# A nanobody against ribonuclease VapC

A glutamate on the bacterial ribonuclease VapC sat at the center of a cluster of nanobody side chains, two of them arginines. Beside it lay a partly hydrophobic surface bearing an arginine and a tryptophan. All structures and changes in binding described here were computational predictions, and none was checked by measurement.

Target sequence: METSTTSDTVLGFDTGFFQRLYARDAQATTAWDDVRAERAVGAISCITLFELERLGLRGGVLPRDVAEGLVRSLPVTCRVVWLGADDGADRLHRAVRLAHGNGLAMADAIILTSLLDAGATTVYTTDSDFERYDGPVHVVQL

Starting nanobody: QVQLVESGGGLVQAEGSLRLSCLVSGDISSSYLLGWYRQAPGKQREFVARINEFGGTEYADSVRGRFTISKDNSKKTLYLQMGSLQPEDTAVYYCRLFDRRIYWGQGTQVTVSS

A model of the two together, with the target as the first chain:
């Protein structure tokens, strides 16, 4: 059953995943345990860092100190996909096409495009809009 | 094509030090995660340390305070400074790059004698 830590399986996470993880959702906890055990590699969009920090500042379900801790730790625990110089303009063009073709809001399209670019084969999300995407990635709605 | 080549391994006595290097060649993204992993005989490969493009670092609990990860962007080289080495640190040490894809080096052996 246990695979080598050489597994290159990439799991993608949106902002809602971390809220469910904080709430101890069973599926979220299992996915995150796989990342911590190096059975999988986590990937996020830089937009998720922005959204997590905003959620902490709003003072909802995700406490500020938890959000701040995630923003500090995630850029090293996970691969972060930035909108940087390499192919950032092309990434945005592809995100626009994905948004238009699937009826996704801008932030969701950038997130999904970023996770696909990181090679995610499974995406964990709380956003039912991601179920509209019919491409070659497994969407797990939490 | 990206290649990772580790060096600096060897035999060292307990409480000794070693510095591992990983030369990264090829066209890599400006957005990445670099790290060191190790595999002892009969065990699964485990995380040791990682560093992102901005210099942020993370360490496994077992090496925190003893090992230091760093990089030199001009030399395209990742380092692992290993201090206070113990026999339990004996393993093949691998360099890993995650940019657009995940790449692994072939490993360098570290053996710590009692």
């Amino acid at each position: 059953m246990e695979t080598s830590t050489t597994s290159d399986t990439v799991l993608g996470f949106d902002t809602g995943f971390f809220q469910r993880l904080y709430a101890r959702d069973a599926q979220a906890t299992t996915a995150w345990d796989d990342v911590r055990a190096e059975r999988a590699v986590g990937a996020i969009s830089c937009i998720t860092l922005f959204e997590l920090e905003r959620l902490g500042l709003r003072g909802g379900v995700l406490p500020r100190d938890v959000a701040e801790g995630l923003v500090r730790s995630l850029p090293v625990t996970c691969r972060v996909v930035w909108l940087g110089a390499d192919d950032g303009a092309d990434r945005l063009h592809r995100a626009v096409r994905l948004a238009h073709g699937n009826g996704l809001a801008m932030a969701d399209a950038i997130i999904l495009t970023s996770l696909l670019d990181a090679g995610a084969t499974t995406v964990y999300t709380t956003d039912s809009d991601f179920e509209r995407y019919d491409g070659p990635v497994h969407v797990v709605q939490l | 094509q990206v290649q990772l080549v580790e060096s600096g391994g060897g035999l060292v006595q307990a409480e000794g030090s070693l510095r591992l290097s990983c030369l990264v060649s090829g066209d890599i993204s400006s957005s990445y995660l670099l790290g060191w992993y190790r595999q002892a005989p009969g065990k699964q490969r485990e995380f040791v340390a990682r560093i992102n493009e901005f210099g942020g670092t993370e360490y496994a609990d077992s090496v925190r305070g003893r090992f230091t990860i760093s990089k030199d962007n001009s030399k395209k080289t990742l380092y692992l400074q290993m201090g206070s080495l113990q026999p339990e640190d004996t393993a093949v040490y691998y360099c890993r790059l995650f940019d657009r894809r995940i790449y692994w080096g072939q490993g360098t052996q570290v053996t710590v004698s009692s």

Numbering runs sequentially along each chain, without an antibody scheme. The glutamate, target E38, met binder Y37, F47, R50 and R96. The binder's CDR1 and CDR2 loops lay along target P75 to D86, CDR3 reached target V10, V41 and R79, and the framework touched the target's N-terminal loop. Each design was made from the running best, initially this nanobody, and compared with it.

## Design 1: G56L, F98Y, R100Y

Binder F98 in CDR3 packed against target V10, V41 and R79, while G56 grazed target V76 and R100 lay loosely near target R79 and D117. Predicted binding was greatly reduced. No reliable pose emerged; added bulk at any of these positions may have crowded the interface.

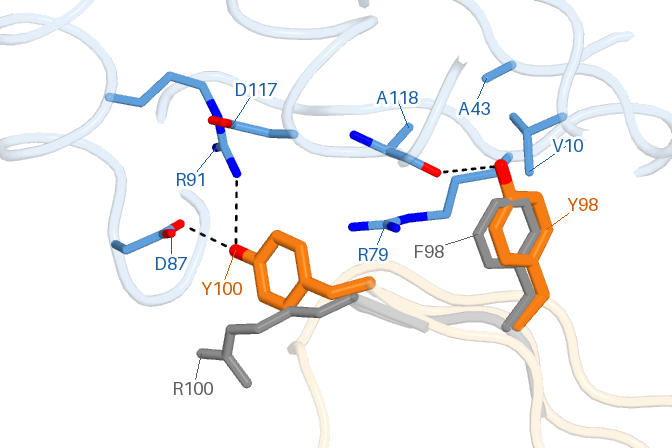
F98Y and R100Y near target V10, R79 and D117, with old side chains gray, new ones orange and target residues blue. These views use one predicted model apiece and draw its polar contacts as dashes; the description keeps to bonds found in a majority of the models.

## Design 2: R50L, G56L, E58Y

In CDR2, binder R50 formed a salt bridge with target E38, and E58 hydrogen-bonded to target T77. Both rested on target V76, which G56 only brushed. The mutations were computed to be highly unfavorable, leaving the pose uncertain. Leucine cannot pair with a carboxylate, so the missing bridge was one plausible cause.

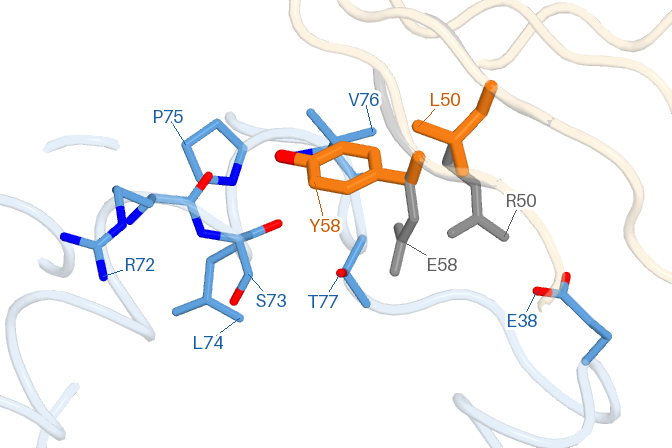
E58Y and R50L, overlaid on the earlier pose, near target E38, V76 and T77.

## Design 3: Y32L, R50P

Binder Y32 in CDR1 scarcely reached target R79, whereas R50 bridged to target E38. This pair was predicted to impair binding severely, and no dependable complex formed. Proline removed the charge and may also have distorted the backbone.

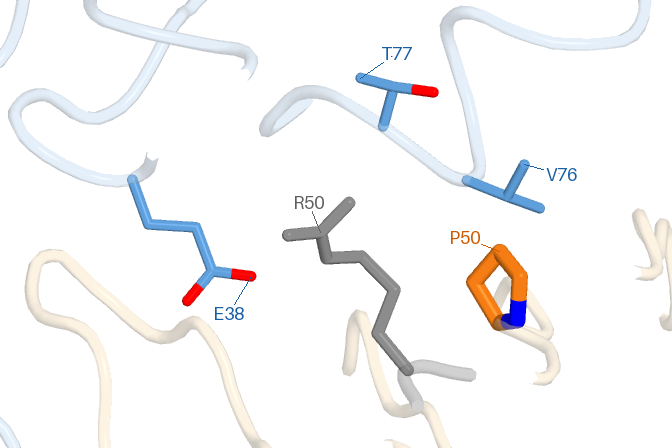
R50P beside target E38, V76 and T77.

## Design 4: F98D, R100H, I102H

Binder F98 and I102 shared target V41, with I102 also against target D8; R100 was peripheral. The set was predicted to be very damaging. Its pose was unresolved, perhaps because polar groups now faced valines, which cannot replace the water such groups shed on burial.

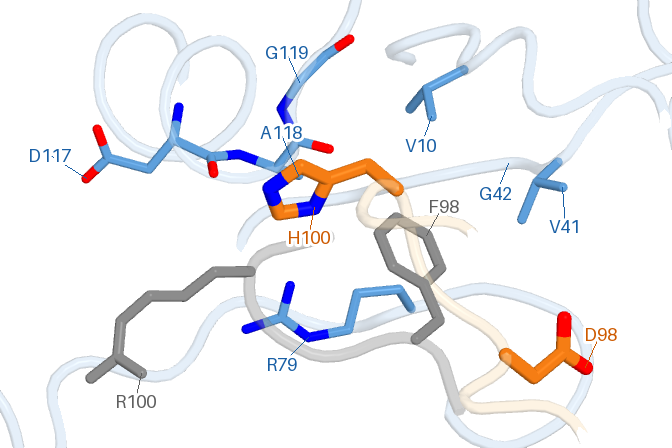
R100H and F98D, overlaid on the earlier pose, near target V10, V41 and R79.

## Design 5: E58V, R96L, F98E

Binder E58 bonded to target T77, R96 paired with target E38, and F98 covered the target's valine patch. Predicted binding was sharply reduced, with no trustworthy pose. Removing a cation and adding an anion near target E38 probably worsened the electrostatics.

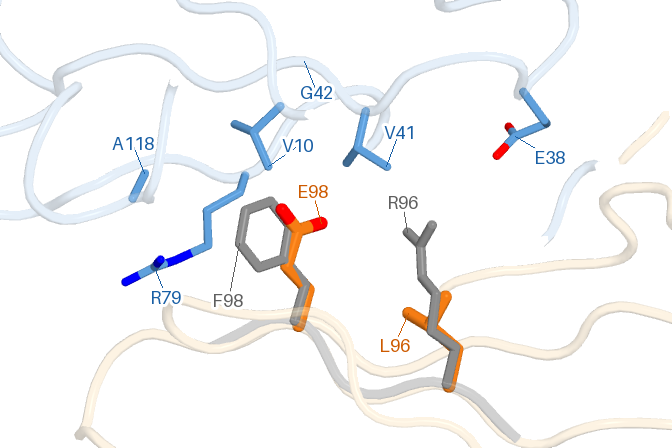
F98E and R96L, overlaid on the earlier pose, near target V10, E38 and V41.

## Design 6: S31T, L33S, R50K

Binder S31 hydrogen-bonded to target R79 and V80, L33 packed on target V76 and C78, and R50 engaged target E38. Although two mutations were conservative, the design was computed to be strongly unfavorable and could not be placed confidently. Serine offers little hydrophobic surface, and lysine may not reproduce arginine's hydrogen-bond geometry.

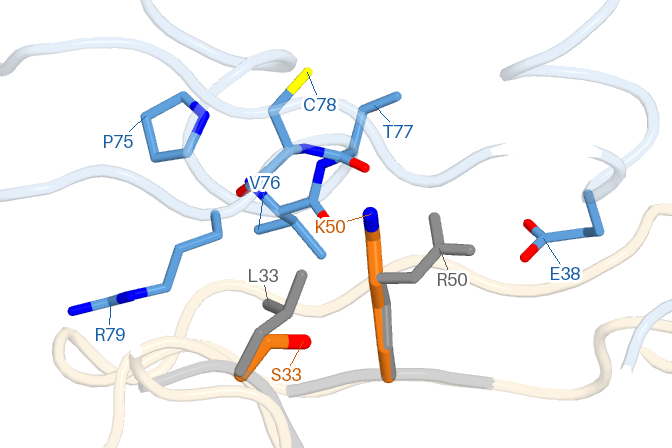
L33S and R50K, overlaid on the earlier pose, near target E38, V76 and C78.

## Design 7: L34M, E53Y, G56Q

Binder L34 had no stable target contact, E53 hydrogen-bonded to target W82, and G56 skimmed target V76. Predicted binding was improved, and all three mutations entered the running best.

Q56 donated or accepted a new hydrogen bond with the backbone of target R72, while M34 and Y53 made no lasting contact. Bonds from binder S29 to target D86 and from binder S31 to target V80 disappeared. Glutamine's polar reach may have helped, though it was not tested alone.

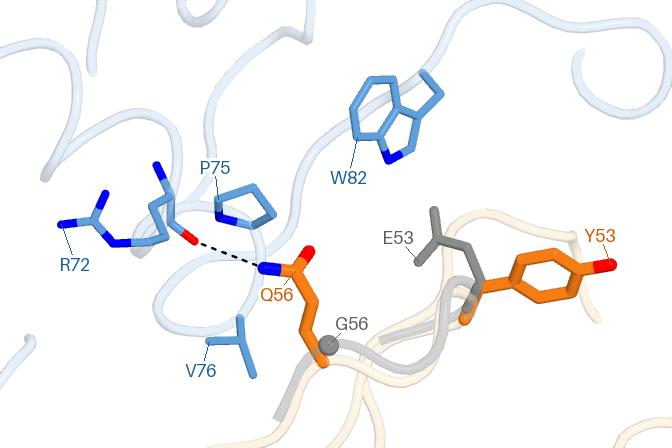
G56Q and E53Y near target R72, V76 and W82.

## Design 8: E58L, D99S, R100N

Binder E58 touched target V76 and T77, D99 bonded through its backbone to target R79, and R100 remained marginal. The combination was predicted to be advantageous and became the running best.

L58 kept the packing on target V76 without the bond to target T77, S99 retained the backbone bond, and N100 stayed peripheral. Elsewhere some packing was lost, but binder R96 gained target S7 and D8, and binder Q44 bonded to target T5. Leucine may suit a valine neighbor better than glutamate does, or the gain may have come from these distant adjustments.

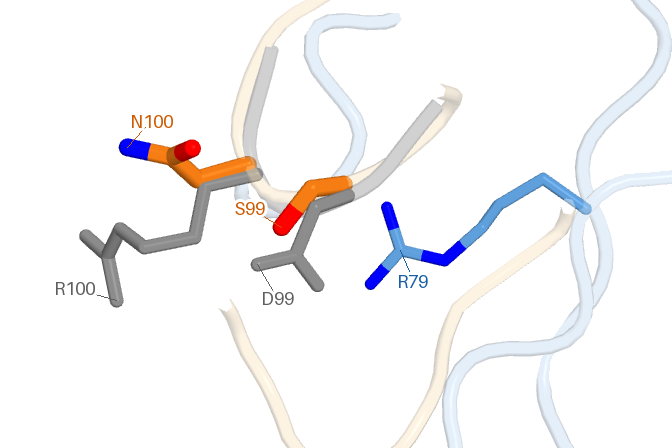
R100N and D99S beside target R79.

## Design 9: N52K, S99W

Binder N52 hydrogen-bonded to the backbone of target P75, and the backbone of S99 to target R79. These mutations were predicted to be severely damaging. No convincing pose remained, suggesting that at least one larger side chain did not fit.

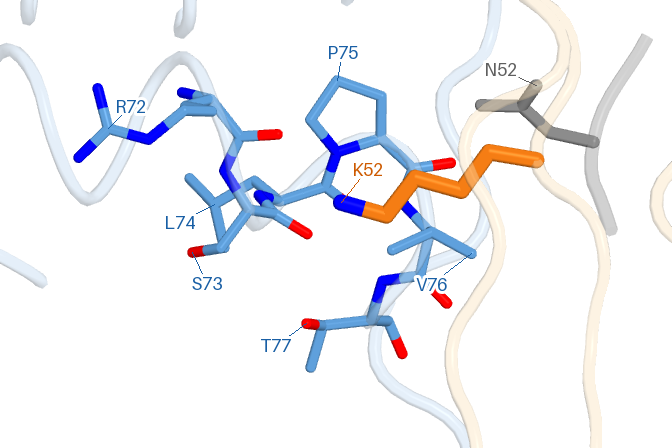
N52K, overlaid on the earlier pose, near target P75 and V76.

## Design 10: L33I, Q56I

Binder L33 rested on target V76, and Q56 bonded to the backbone of target R72. Predicted binding was heavily reduced, and the placement became unreliable. Isoleucine's side chain cannot make glutamine's hydrogen bond, and its branching near the backbone may have fitted either site poorly.

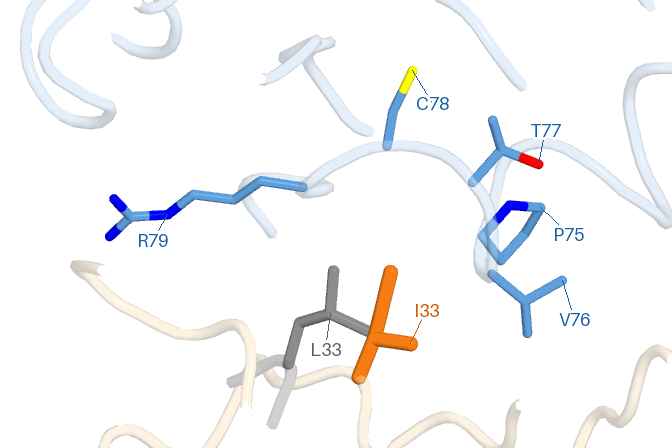
L33I near target V76 and C78.

## Design 11: F54A, S99D

Binder F54 packed against target W82, while S99 held target R79 through its backbone. The pair was computed to be favorable and was carried forward as the running best.

The restored D99 now formed a salt bridge with target R79. A54 made no stable contact, but binder Y53 packed and hydrogen-bonded against target W82, and binder Q56 settled on target V76. Removing one ring apparently made room for its neighbor, although the new charge pair could equally explain the gain.

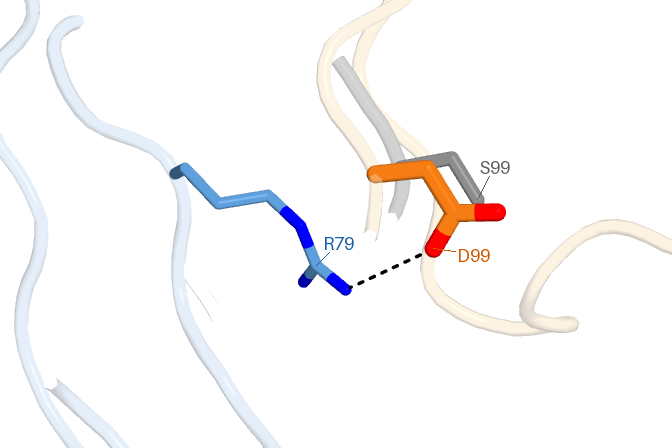
S99D beside target R79.

## Design 12: S30Y, S31K, N100Y

Binder S31 contacted target R79 and W82, with S30 just reaching target D86 and N100 just reaching target D117 to G119. The mutations were predicted to impair binding greatly. The pose was indeterminate; bulk may have intruded, or lysine may have been repelled by target R79.

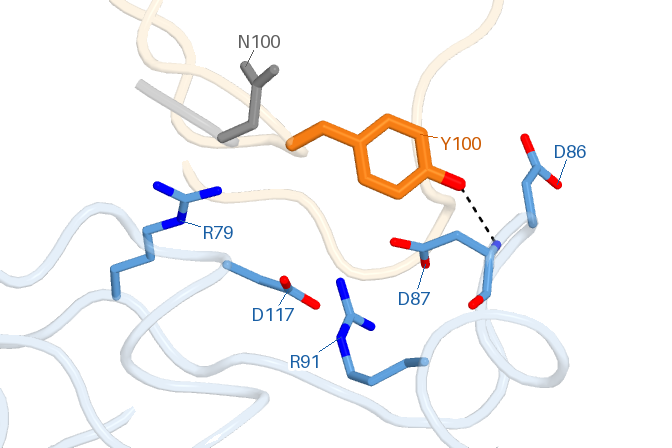
N100Y near target R79, D87 and D117.

## Design 13: L33Y, N52K, D99E

Binder L33 packed on target V76, N52 bonded to target P75, and D99 paired with target R79. This design was computed to be very unfavorable, with no credible pose. Every side chain had grown, so crowding was plausible even though position 99 kept its charge.

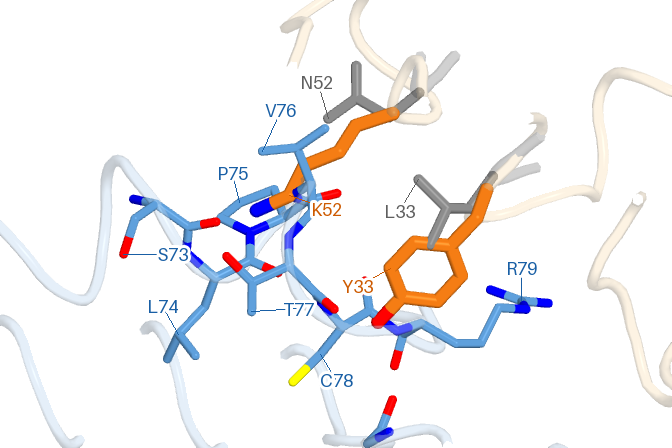
L33Y and N52K, overlaid on the earlier pose, near target P75, V76 and C78.

## Design 14: T57A, F98L, N100H

Binder F98 packed on target V41 and R79 and bonded to the latter through its backbone. T57 lay lightly against target V76, and N100 near target D117. Predicted binding was reduced.

L98 kept only target V41, while A57 and H100 remained marginal. Binder D99 gained a backbone bond to target R79, but binder Y37 and Q44 lost contacts with the target's N-terminal loop. Leucine probably covered the patch less fully than a ring.

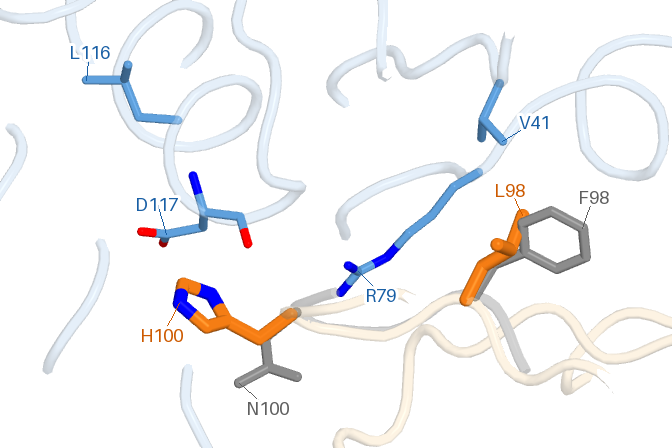
F98L and N100H near target V41, R79 and D117.

## Design 15: S29I, S30N, N52I

Binder S29 and S30 made glancing contact with target R79 and D86, respectively, and N52 bonded to the backbone of target P75. The set was predicted to be highly damaging and gave no well-defined complex. Like lysine earlier, isoleucine lacked the short amide that seemed to suit position 52.

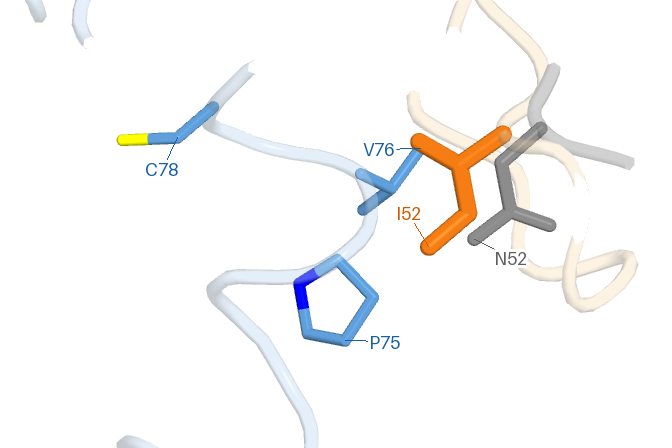
N52I, overlaid on the earlier pose, near target P75, V76 and C78.

## Design 16: A54W, F98Y, D99S

Binder A54 had no persistent contact, F98 lay on target V41 and R79, and D99 bridged to target R79. Together the mutations were computed to be unfavorable.

Y98 added packing on target V10 and a hydrogen bond to the backbone of target A118. However, S99 offered only a backbone bond, and W54 hardly touched target W82, which binder Y53 released. Undoing both features gained in design 11 probably outweighed the new contacts.

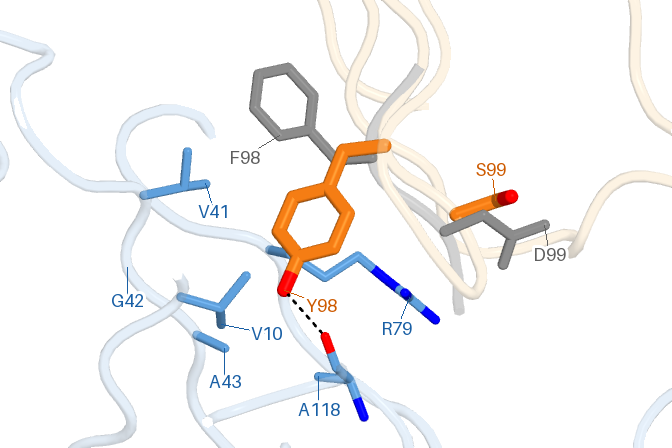
F98Y and D99S near target V10, R79 and A118.

## Design 17: R50H, R96M, F98S

Binder R50 and R96 both bridged to target E38, R96 also held target S7 and D8, and F98 packed on target V41 and R79. Predicted binding was drastically reduced, and no secure pose was found. The acidic site had lost both arginine partners and the hydrophobic patch its ring, any of which might have mattered.

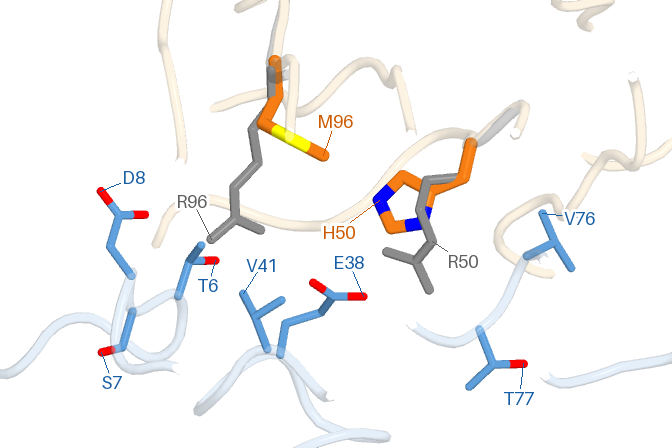
R50H and R96M, overlaid on the earlier pose, near target D8, E38 and V76.

## The final design

Design 11 was the best overall, with a confidently modelled interface and predicted binding greatly improved over the start. It carried L34M, E53Y, F54A, G56Q, E58L and R100N; position 99 had returned to aspartate.

Final nanobody: QVQLVESGGGLVQAEGSLRLSCLVSGDISSSYLMGWYRQAPGKQREFVARINYAGQTLYADSVRGRFTISKDNSKKTLYLQMGSLQPEDTAVYYCRLFDNRIYWGQGTQVTVSS

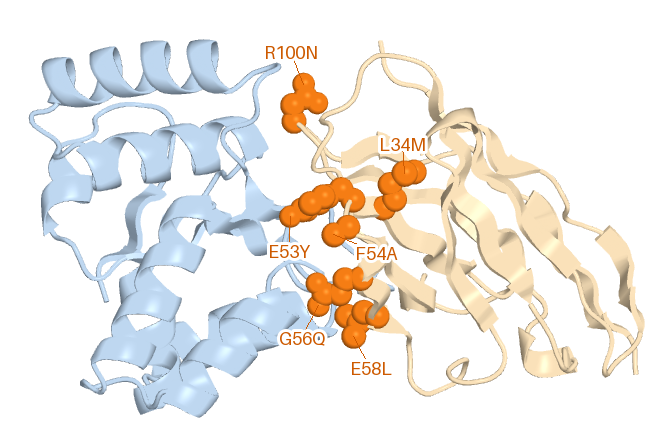
The final complex, with the target pale blue, the binder pale orange and side chains that differ from the start as orange spheres.

## What the target wants from a binder

The predictions favored arginines at binder 50 and 96 facing target E38, with R96 also reaching target D8. They favored phenylalanine at 98 against target V41 and R79, and aspartate at 99 to pair with that arginine, although serine there appeared in one improved design. Framework residues Y37, Q44, R45, F47 and W104 completed the hold on target E38 and the N-terminal loop.

Around target V76, the preferred binder had leucines at 33 and 58, with amides at 52 and 56 to hydrogen-bond to the target backbone. Target W82 was best served by tyrosine at binder 53 beside a small residue at 54.

The predictions argued against replacing either arginine, putting small or acidic groups at 98, or enlarging 31, 52 and 99. Because mutations always came in groups, these preferences remain inferences about combinations.